# Nanobody substitutions against a ribonuclease P protein

How does a small binder hold a surface where acidic and basic side chains lie among hydrophobic ones, spread over helices, strands, loops and a chain terminus? Every polar group it buries gives up water and needs a new partner. That is the problem posed by this site on the ribonuclease P protein component of Candidatus Nitrosacidococcus.

Target sequence: MKQLSFTRLMRLHRPIEFKQVFTTEKKVQSKIFTIFYRLNELSYPRLGMVIPRRHLSRAFDRNQIKRLVREGFRHRQKWLDGYDLIILSKKCISRSTYSELASTLDYQWEYLIKDFNIE

Starting nanobody (VHH): QVQLQESGGGLVQAGGSLRLSCAASGTFDSIISSGWYRQAPGKEREFVAAIRHNGRTNYADSVKGRFTISRDNAKNTVYLQMNSLKPEDTAVYYCAVIVYRRSVNSNEKYWGQGTQVTVSS

The predicted pose of the binder on its target:
């Protein structure tokens, strides 16, 4: 089985790209993350992440969350294509265990996939 | 409110072909995904094929190479071309559509009433 990759094309880079997703009213919320999303016309999904320093002051901690988010996204690319998504942390993230973060994010990914796909 | 009009089912001999159609009408802003599930007597409903708003398709392994899903966006209609039909394809085929409604900022899933496909040996 070929390894799935997360390419530079699959990242939201420019502020206007983030703004376009944030101005949509489409989102899925949990205690830990808000996932904003918008339809795109591409054959692949794109991901943005916003984890403010006021939620997690240490860069190491923020990078751990970003890796968790990227791994979840990378494994699900097939079912997320055609969408731009932004994962925004909530303040509660500072009090959450890694297990809670992983399970919450997995639930939100699966919710979106059911919402996006007939399969 | 969305209505699905299915057509194209029937009785066919093994090796034959049928084309299913499912036309969506009503109030919605866009179609996110559409496709088919099927259910044979005594079995669970199973996924057959889907097409997404960006044109990407997905098929169950059991139908790959024999079935082709397509759509006509102007008519809000999805088609399933079924070739090389086998008795194992006998089932009720259900159209499924996910639409987006801007007014409530949500996606909604609708099912058709089902159409019988019978493949005789």

Nothing here is measured in a lab: the structures and the effect of each change are all computed predictions. Numbering runs sequentially along each chain and follows no antibody scheme. Substitutions are always in the binder, and each design is built on the running best and compared with it.

## CDR2 and its partners in CDR1 and CDR3

The first design is Ser33Lys + His53Gln. Ser33, in CDR1, only grazes the target's C-terminal Phe116, Asn117 and Ile118. His53, in CDR2, rests on target Leu39, Gly82 and Tyr83 and hydrogen-bonds to the backbone of Asn40 and Gly82. The design comes out far behind in the prediction, with no reliable binding arrangement. Glutamine may be a poor stand-in for a flat ring, or lysine may crowd the target's tail; the pair leaves this open.

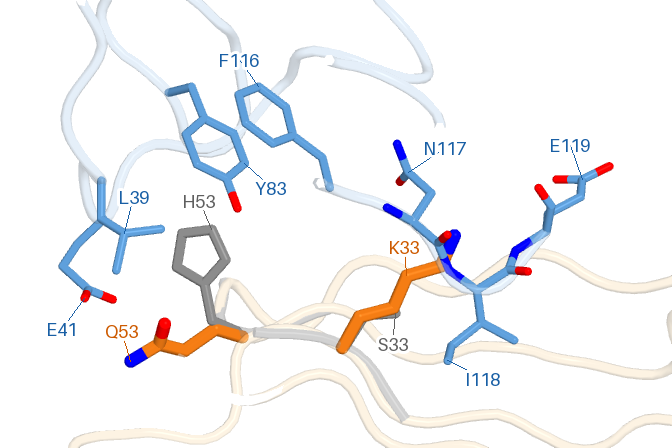
His53Gln and Ser33Lys overlaid on the earlier pose, with old side chains gray, new ones orange and target residues, including Leu39, Tyr83 and Ile118, blue. In every panel, a dashed line is a polar contact in that particular model; some don't hold up in repeat predictions, and the text doesn't count them.

Arg56Phe + Asn107Ser changes two polar contacts. Arg56, in CDR2, forms a salt bridge with target Asp81 and bonds to the Ser43 backbone, while Asn107, in CDR3, hydrogen-bonds to both side chain and backbone of target Asp115. The modelled interaction gets weaker, and the placement is uncertain. Phenylalanine cannot pair with a carboxylate and serine has less reach than asparagine, so either could be responsible.

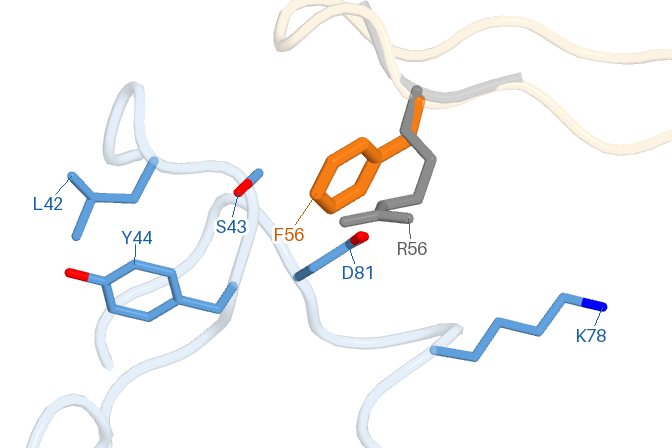
Arg56Phe overlaid on the earlier pose, near target Ser43, Lys78 and Asp81.

In Arg52Lys + Ile98Lys, the outgoing CDR2 arginine pairs with target Asp81 and bonds to Asn117 and the Lys78 backbone. The CDR3 isoleucine lies against target Asn117 and Ile118. The modelled interface improves, and this becomes the running best. Lys52 keeps the salt bridge and the Asn117 bond, with its backbone contact moving to Asp81. Lys98 bonds to the backbone of target Lys114 and Asn117, plausibly because carbonyls at the end of a helix welcome a positive group. Binder Arg101 and Val104 also gain backbone bonds to target Lys26. Neither lysine can take sole credit.

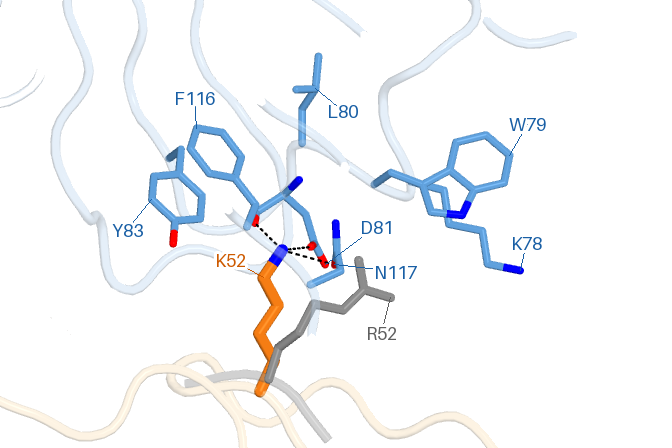
Arg52Lys among target Lys78, Asp81 and Asn117.

## CDR3 and the approach to the target's tail

Arg101Trp replaces a CDR3 residue whose only contact is a hydrogen bond from its backbone to target Lys26. The modelled interaction gets much weaker. Trp101 has no lasting contact, binder Val104 and Asn105 lose bonds to the target's Lys26–Lys27 strand, and the salt bridge from Lys52 to target Asp81 goes too. The old side chain had no direct partner, which suggests an indirect effect through charge or loop shape.

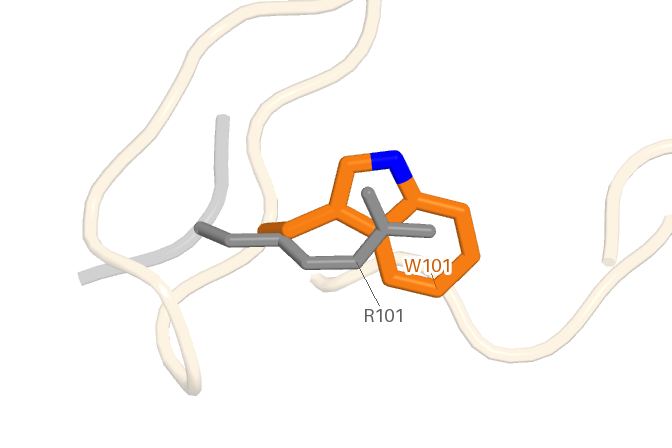
Arg101Trp, with no target residue near enough to draw.

Asn58Lys + Arg101Glu alters the CDR2 asparagine that hydrogen-bonds to the target's terminal Glu119, along with the same arginine whose backbone meets target Lys26. This design falls well behind in the prediction and docks differently. Lys58 hardly reaches Glu119, and Glu101 holds no stable contact. Each new charge looks complementary to a nearby target residue, yet neither yields a salt bridge.

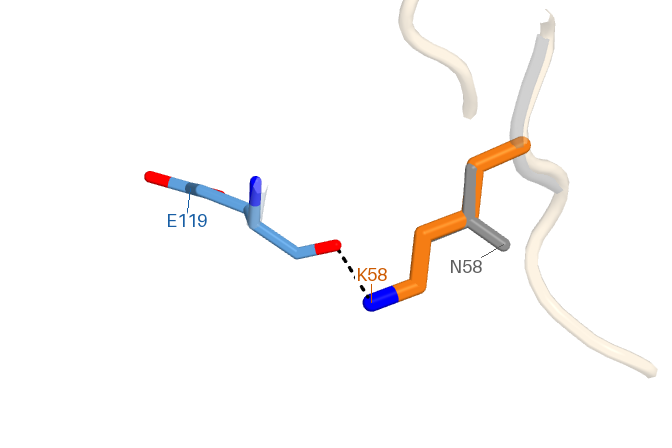
Asn58Lys and target Glu119, with the old binder overlaid on the new pose.

Lys98Val removes the amine that bonds to the backbone of target Lys114 and Asn117. The modelled interface deteriorates sharply, and no convincing pose remains. Valine is short and cannot donate a side-chain hydrogen bond, so an anchor at the helix end is probably lost. As a single substitution, this shows that position 98 matters in the running best.

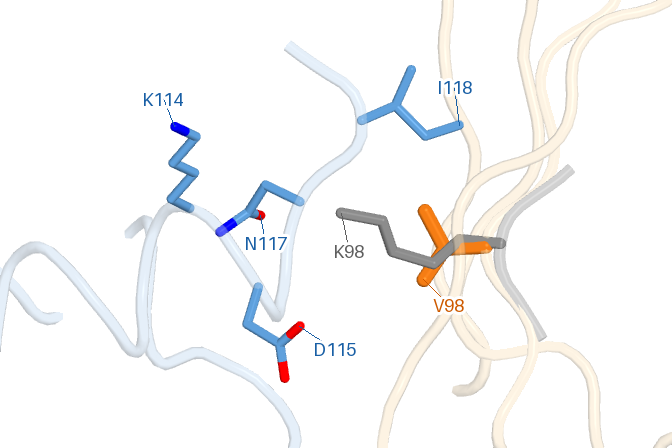
Lys98Val near target Lys114, Asp115, Asn117 and Ile118.

Ala96Val enlarges a residue at the base of CDR3 that sits against target Ile118. The modelled interaction is essentially unchanged, so alanine stays. Val96 packs against the same isoleucine, and other contacts reshuffle: binder Asn58 gains a bond to target Lys78, for example, while Lys52 loses its salt bridge to target Asp81. There seems to be room for a little more hydrophobic bulk, but no net reward.

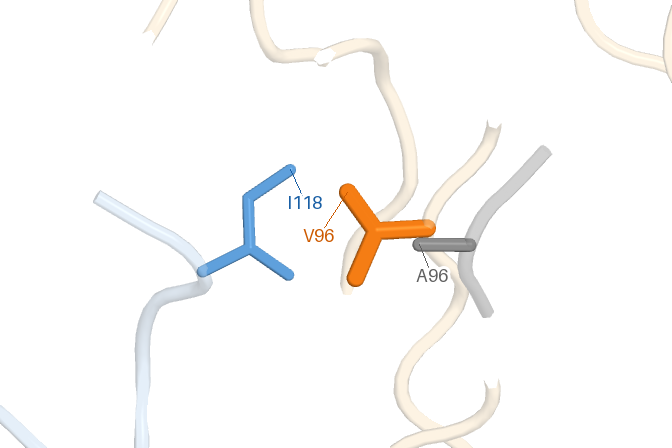
Ala96Val beside target Ile118.

Gly35Ser + Asn58Thr changes a CDR1 glycine that just brushes target Ile118 and the asparagine bonded to target Glu119. In the prediction it trails by a wide margin. Ser35 still makes only glancing contact, and Thr58 has no consistent partner. Binder Ala96 also leaves target Ile118, and Lys98 loses its bond to the target's Lys114 backbone. Shorter reach at 58 or crowding at 35 could each unseat the tail.

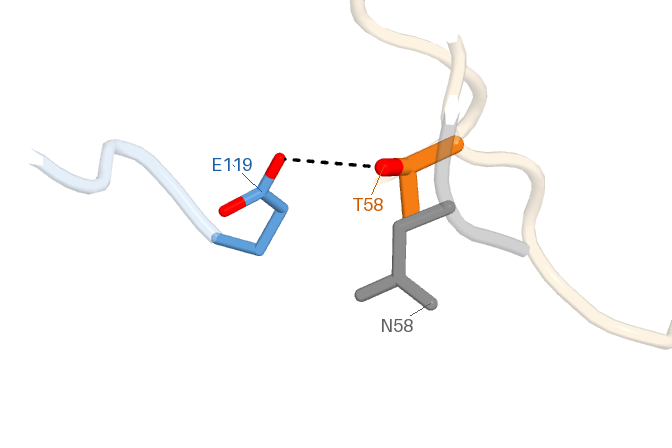
Asn58Thr near target Glu119.

## Contacts around the target's aspartates and helix end

Next is Arg56Tyr + Lys109Arg. In the running best, Arg56 forms salt bridges with target Asp81 and Glu119 and bonds to Asn117. Lys109, in CDR3, leans on target Ile118 and bonds to its backbone. The modelled interaction weakens greatly, leaving no dependable pose. Losing a positive charge between two carboxylates is a likely cost, though the bulkier arginine at 109 may contribute.

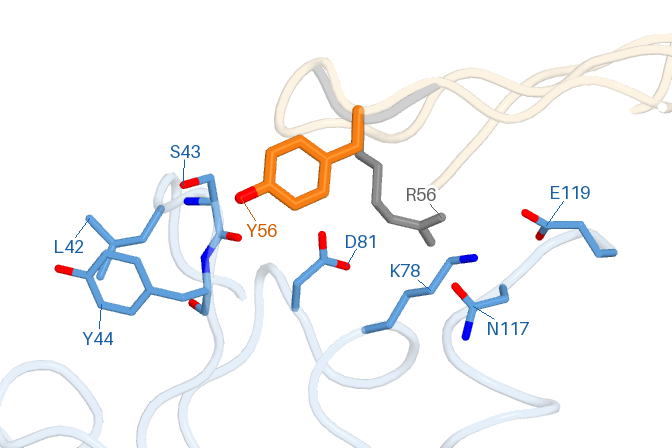
Arg56Tyr overlaid on the earlier pose, near target Asp81, Asn117 and Glu119.

Asn107Thr changes a residue that packs against target Asp115 and bonds to it through both side chain and backbone. The design comes out far behind in the prediction, and its position on the target is unresolved. Threonine is polar too, but it is shorter and branches next to the backbone, which may disturb this closely fitted set of bonds.

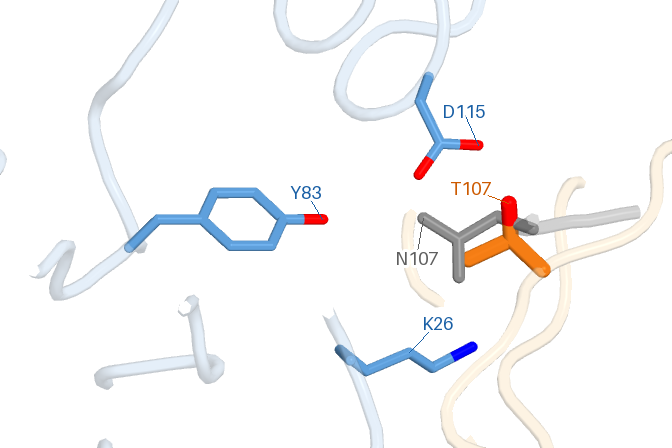
Asn107Thr overlaid on the earlier pose, near target Lys26, Tyr83 and Asp115.

Lys98Ile + Arg101Tyr restores the original residue at 98, in place of the lysine bonded to the target's Lys114 and Asn117 backbone, and replaces the arginine whose backbone meets target Lys26. The modelled interface deteriorates markedly. Ile98 again packs against target Asn117 and Ile118, while Tyr101 finds no steady partner. Binder His53 loses its hold on target Leu39, Asn40 and Gly82. The result fits a preference for positive side chains at these positions without separating the two.

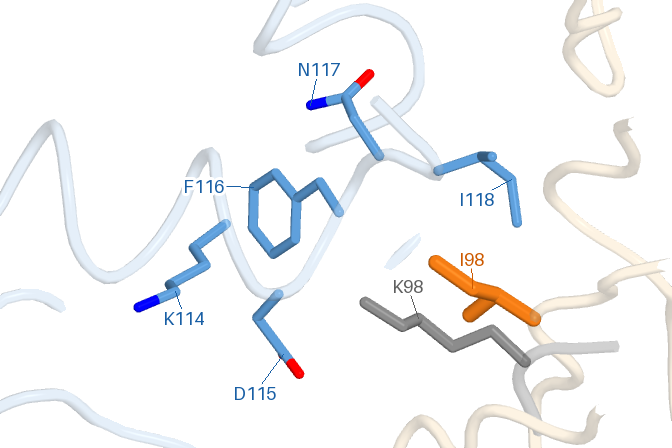
Lys98Ile beside target residues Lys114 through Ile118.

In Ser33Phe + Lys98Glu, the serine being replaced now lies against target Ile118, and the lysine again gives up its bonds to the target's Lys114 and Asn117 backbone. The modelled interaction is much weaker, with no trustworthy pose. Glutamate would face carbonyl oxygens and the nearby target Asp115, a probable repulsion. Phenylalanine may also be too large for the space beside the tail.

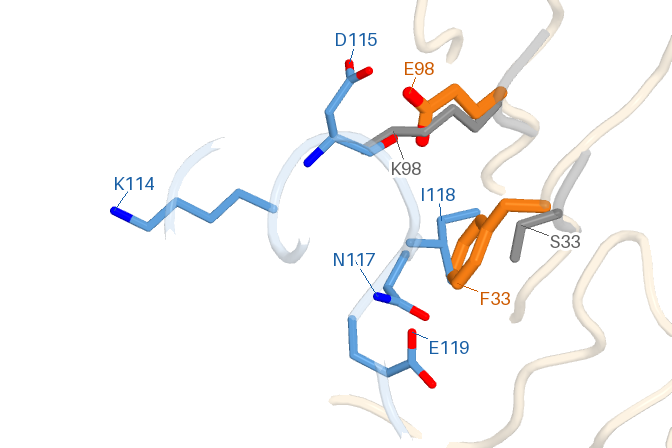
Lys98Glu and Ser33Phe overlaid on the earlier pose, near target Lys114, Asp115 and Ile118.

## The CDR1 edge, Arg56 and the CDR3 loop

Ser30Arg + Ser106Pro replaces a CDR1 serine that scarcely meets target Leu39 and a CDR3 serine that hydrogen-bonds to target Tyr111. The design comes out ahead in the prediction, and both substitutions are carried forward. Arg30 lies along target Leu39 and forms a salt bridge with Glu41. Pro106 only skims target Tyr111 and Asp115, but binder Arg102, Asn105 and Asn107 gain bonds to target Thr23, Glu25 and Lys26, respectively. The new ion pair, a stiffer CDR3 or both may explain the gain.

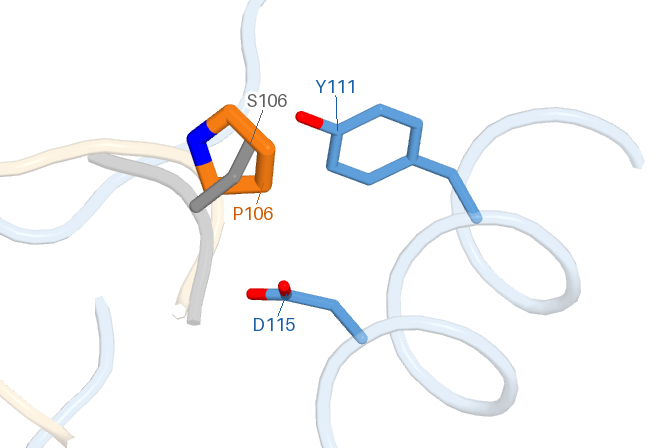
Ser106Pro near target Tyr111 and Asp115.

Arg56Tyr now appears alone. Here the arginine packs and pairs with target Asp81 and bonds to the Lys78 backbone. The modelled interface deteriorates severely. Tyr56 makes only faint contact with either, and its CDR2 neighbors loosen: Lys52, His53 and Asn54 lose contacts with target Asp81, Tyr83 and Leu42, respectively. In line with both earlier aromatic replacements, the arginine appears to hold this loop against the aspartate.

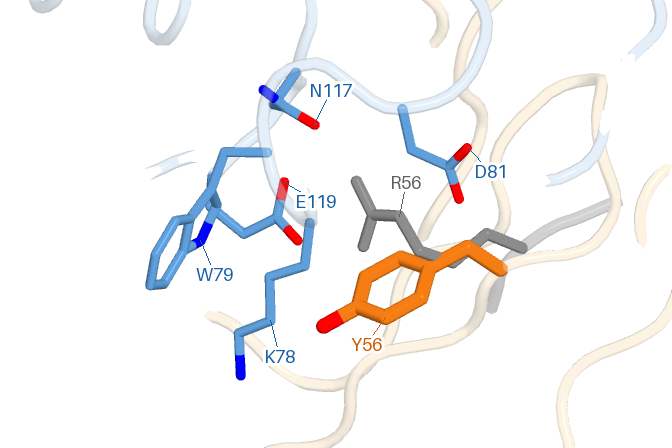
Arg56Tyr near target Lys78, Asp81 and Asn117.

Asn107Leu exchanges the amide, now bonded to target Lys26 as well as Asp115, for a nonpolar group of similar size. The modelled interaction gets weaker. Leu107 retains the packing and the bond from its backbone to Asp115, but the side-chain hydrogen bonds vanish. Taken with serine and threonine, this suggests that the position needs both the shape and the polarity of asparagine.

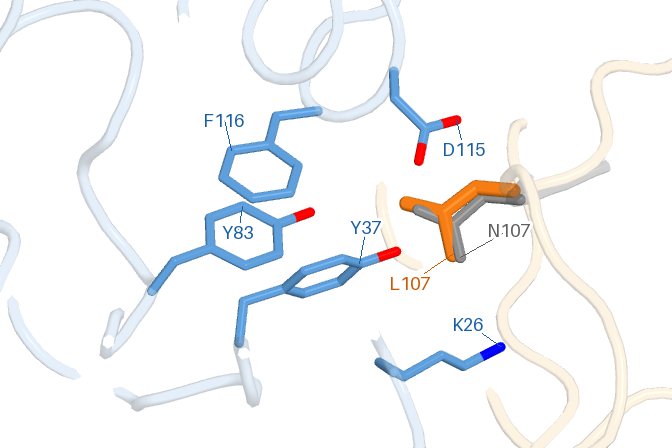
Asn107Leu among target Lys26, Tyr37 and Asp115.

Arg101Lys returns to the residue that meets target Lys26 only through its backbone. The modelled interface improves, giving a new running best. Lys101 makes the same single bond, so the contacts do not account for the gain. Since every design with tryptophan, glutamate or tyrosine here falls behind, a flexible, positive side chain may suit the loop.

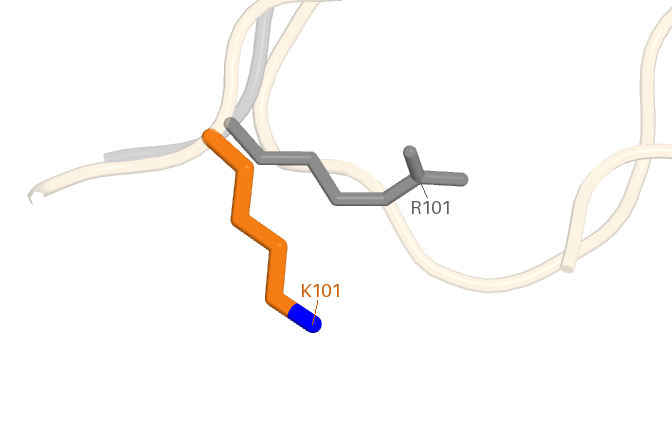
Arg101Lys, with no target residue near enough to draw.

Asn105Phe replaces a CDR3 residue that rests on target Lys26 and hydrogen-bonds to the backbone of Glu25 and Lys27. It comes out behind in the prediction. Phe105 packs against target Lys27 and Tyr37 but makes neither bond, and binder Ser33, Ala50 and Lys98 lose packing near the target's C-terminus. The added nonpolar contact apparently does not repay the lost bonds along the strand.

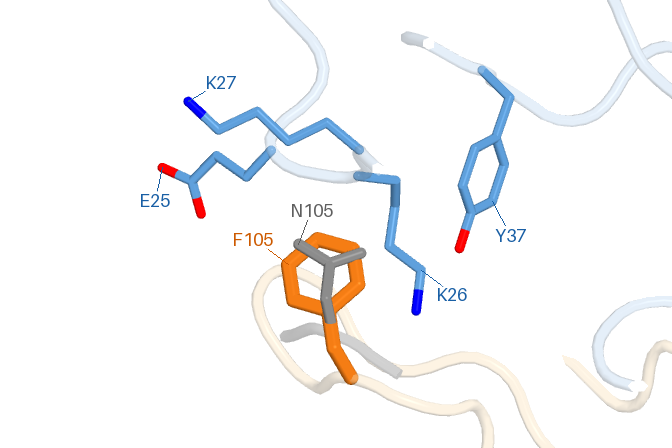
Asn105Phe beside target Glu25, Lys26, Lys27 and Tyr37.

## What the target wants from a binder

The best design overall carries Ser30Arg + Arg52Lys + Ile98Lys + Arg101Lys + Ser106Pro. It comes out far ahead of the start in the prediction, with a confidently modelled interface.

Final nanobody: QVQLQESGGGLVQAGGSLRLSCAASGTFDRIISSGWYRQAPGKEREFVAAIKHNGRTNYADSVKGRFTISRDNAKNTVYLQMNSLKPEDTAVYYCAVKVYKRSVNPNEKYWGQGTQVTVSS

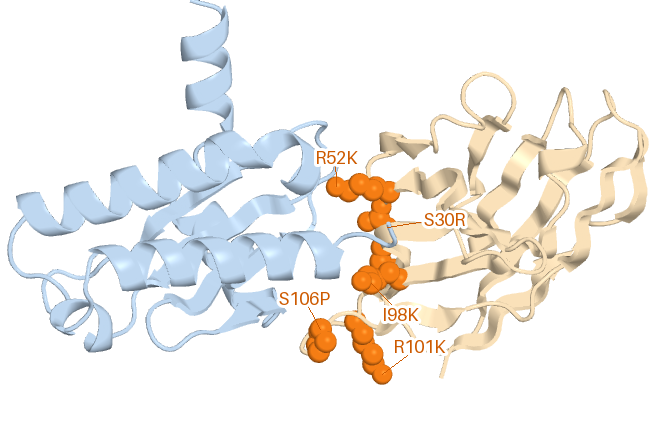
The whole final complex, with the target pale blue, the binder pale orange and side chains that differ from the start as orange spheres.

The predictions favor positive side chains facing the target's carboxylates and backbone carbonyls. Single substitutions support Arg56 at target Asp81 and Lys98 at the end of the target's last helix. Lys52, also at Asp81, and Arg30, at target Glu41, fit this pattern, though each arrives as half of a pair, as does Pro106. Position 101 does best with lysine despite having no side-chain partner.

They also favor small amides in CDR3: Asn105 along the target's Glu25–Lys27 backbone, and Asn107 between target Lys26, Tyr37 and Asp115. Binder His53, against target Leu39, Gly82 and Tyr83, and Asn58, at target Glu119, look worth keeping on the weaker evidence of paired changes. Position 96 accepts alanine or valine against target Ile118.

The main thing to avoid is trading these charged and hydrogen-bonding groups for hydrophobic bulk. Aromatics at 56, 101 and 105, valine at 98 and leucine at 107 all weaken the modelled interaction. Even a change that stays polar, such as threonine at 107, can be costly in the prediction, so each side chain seems to need the right reach as well as the right chemistry.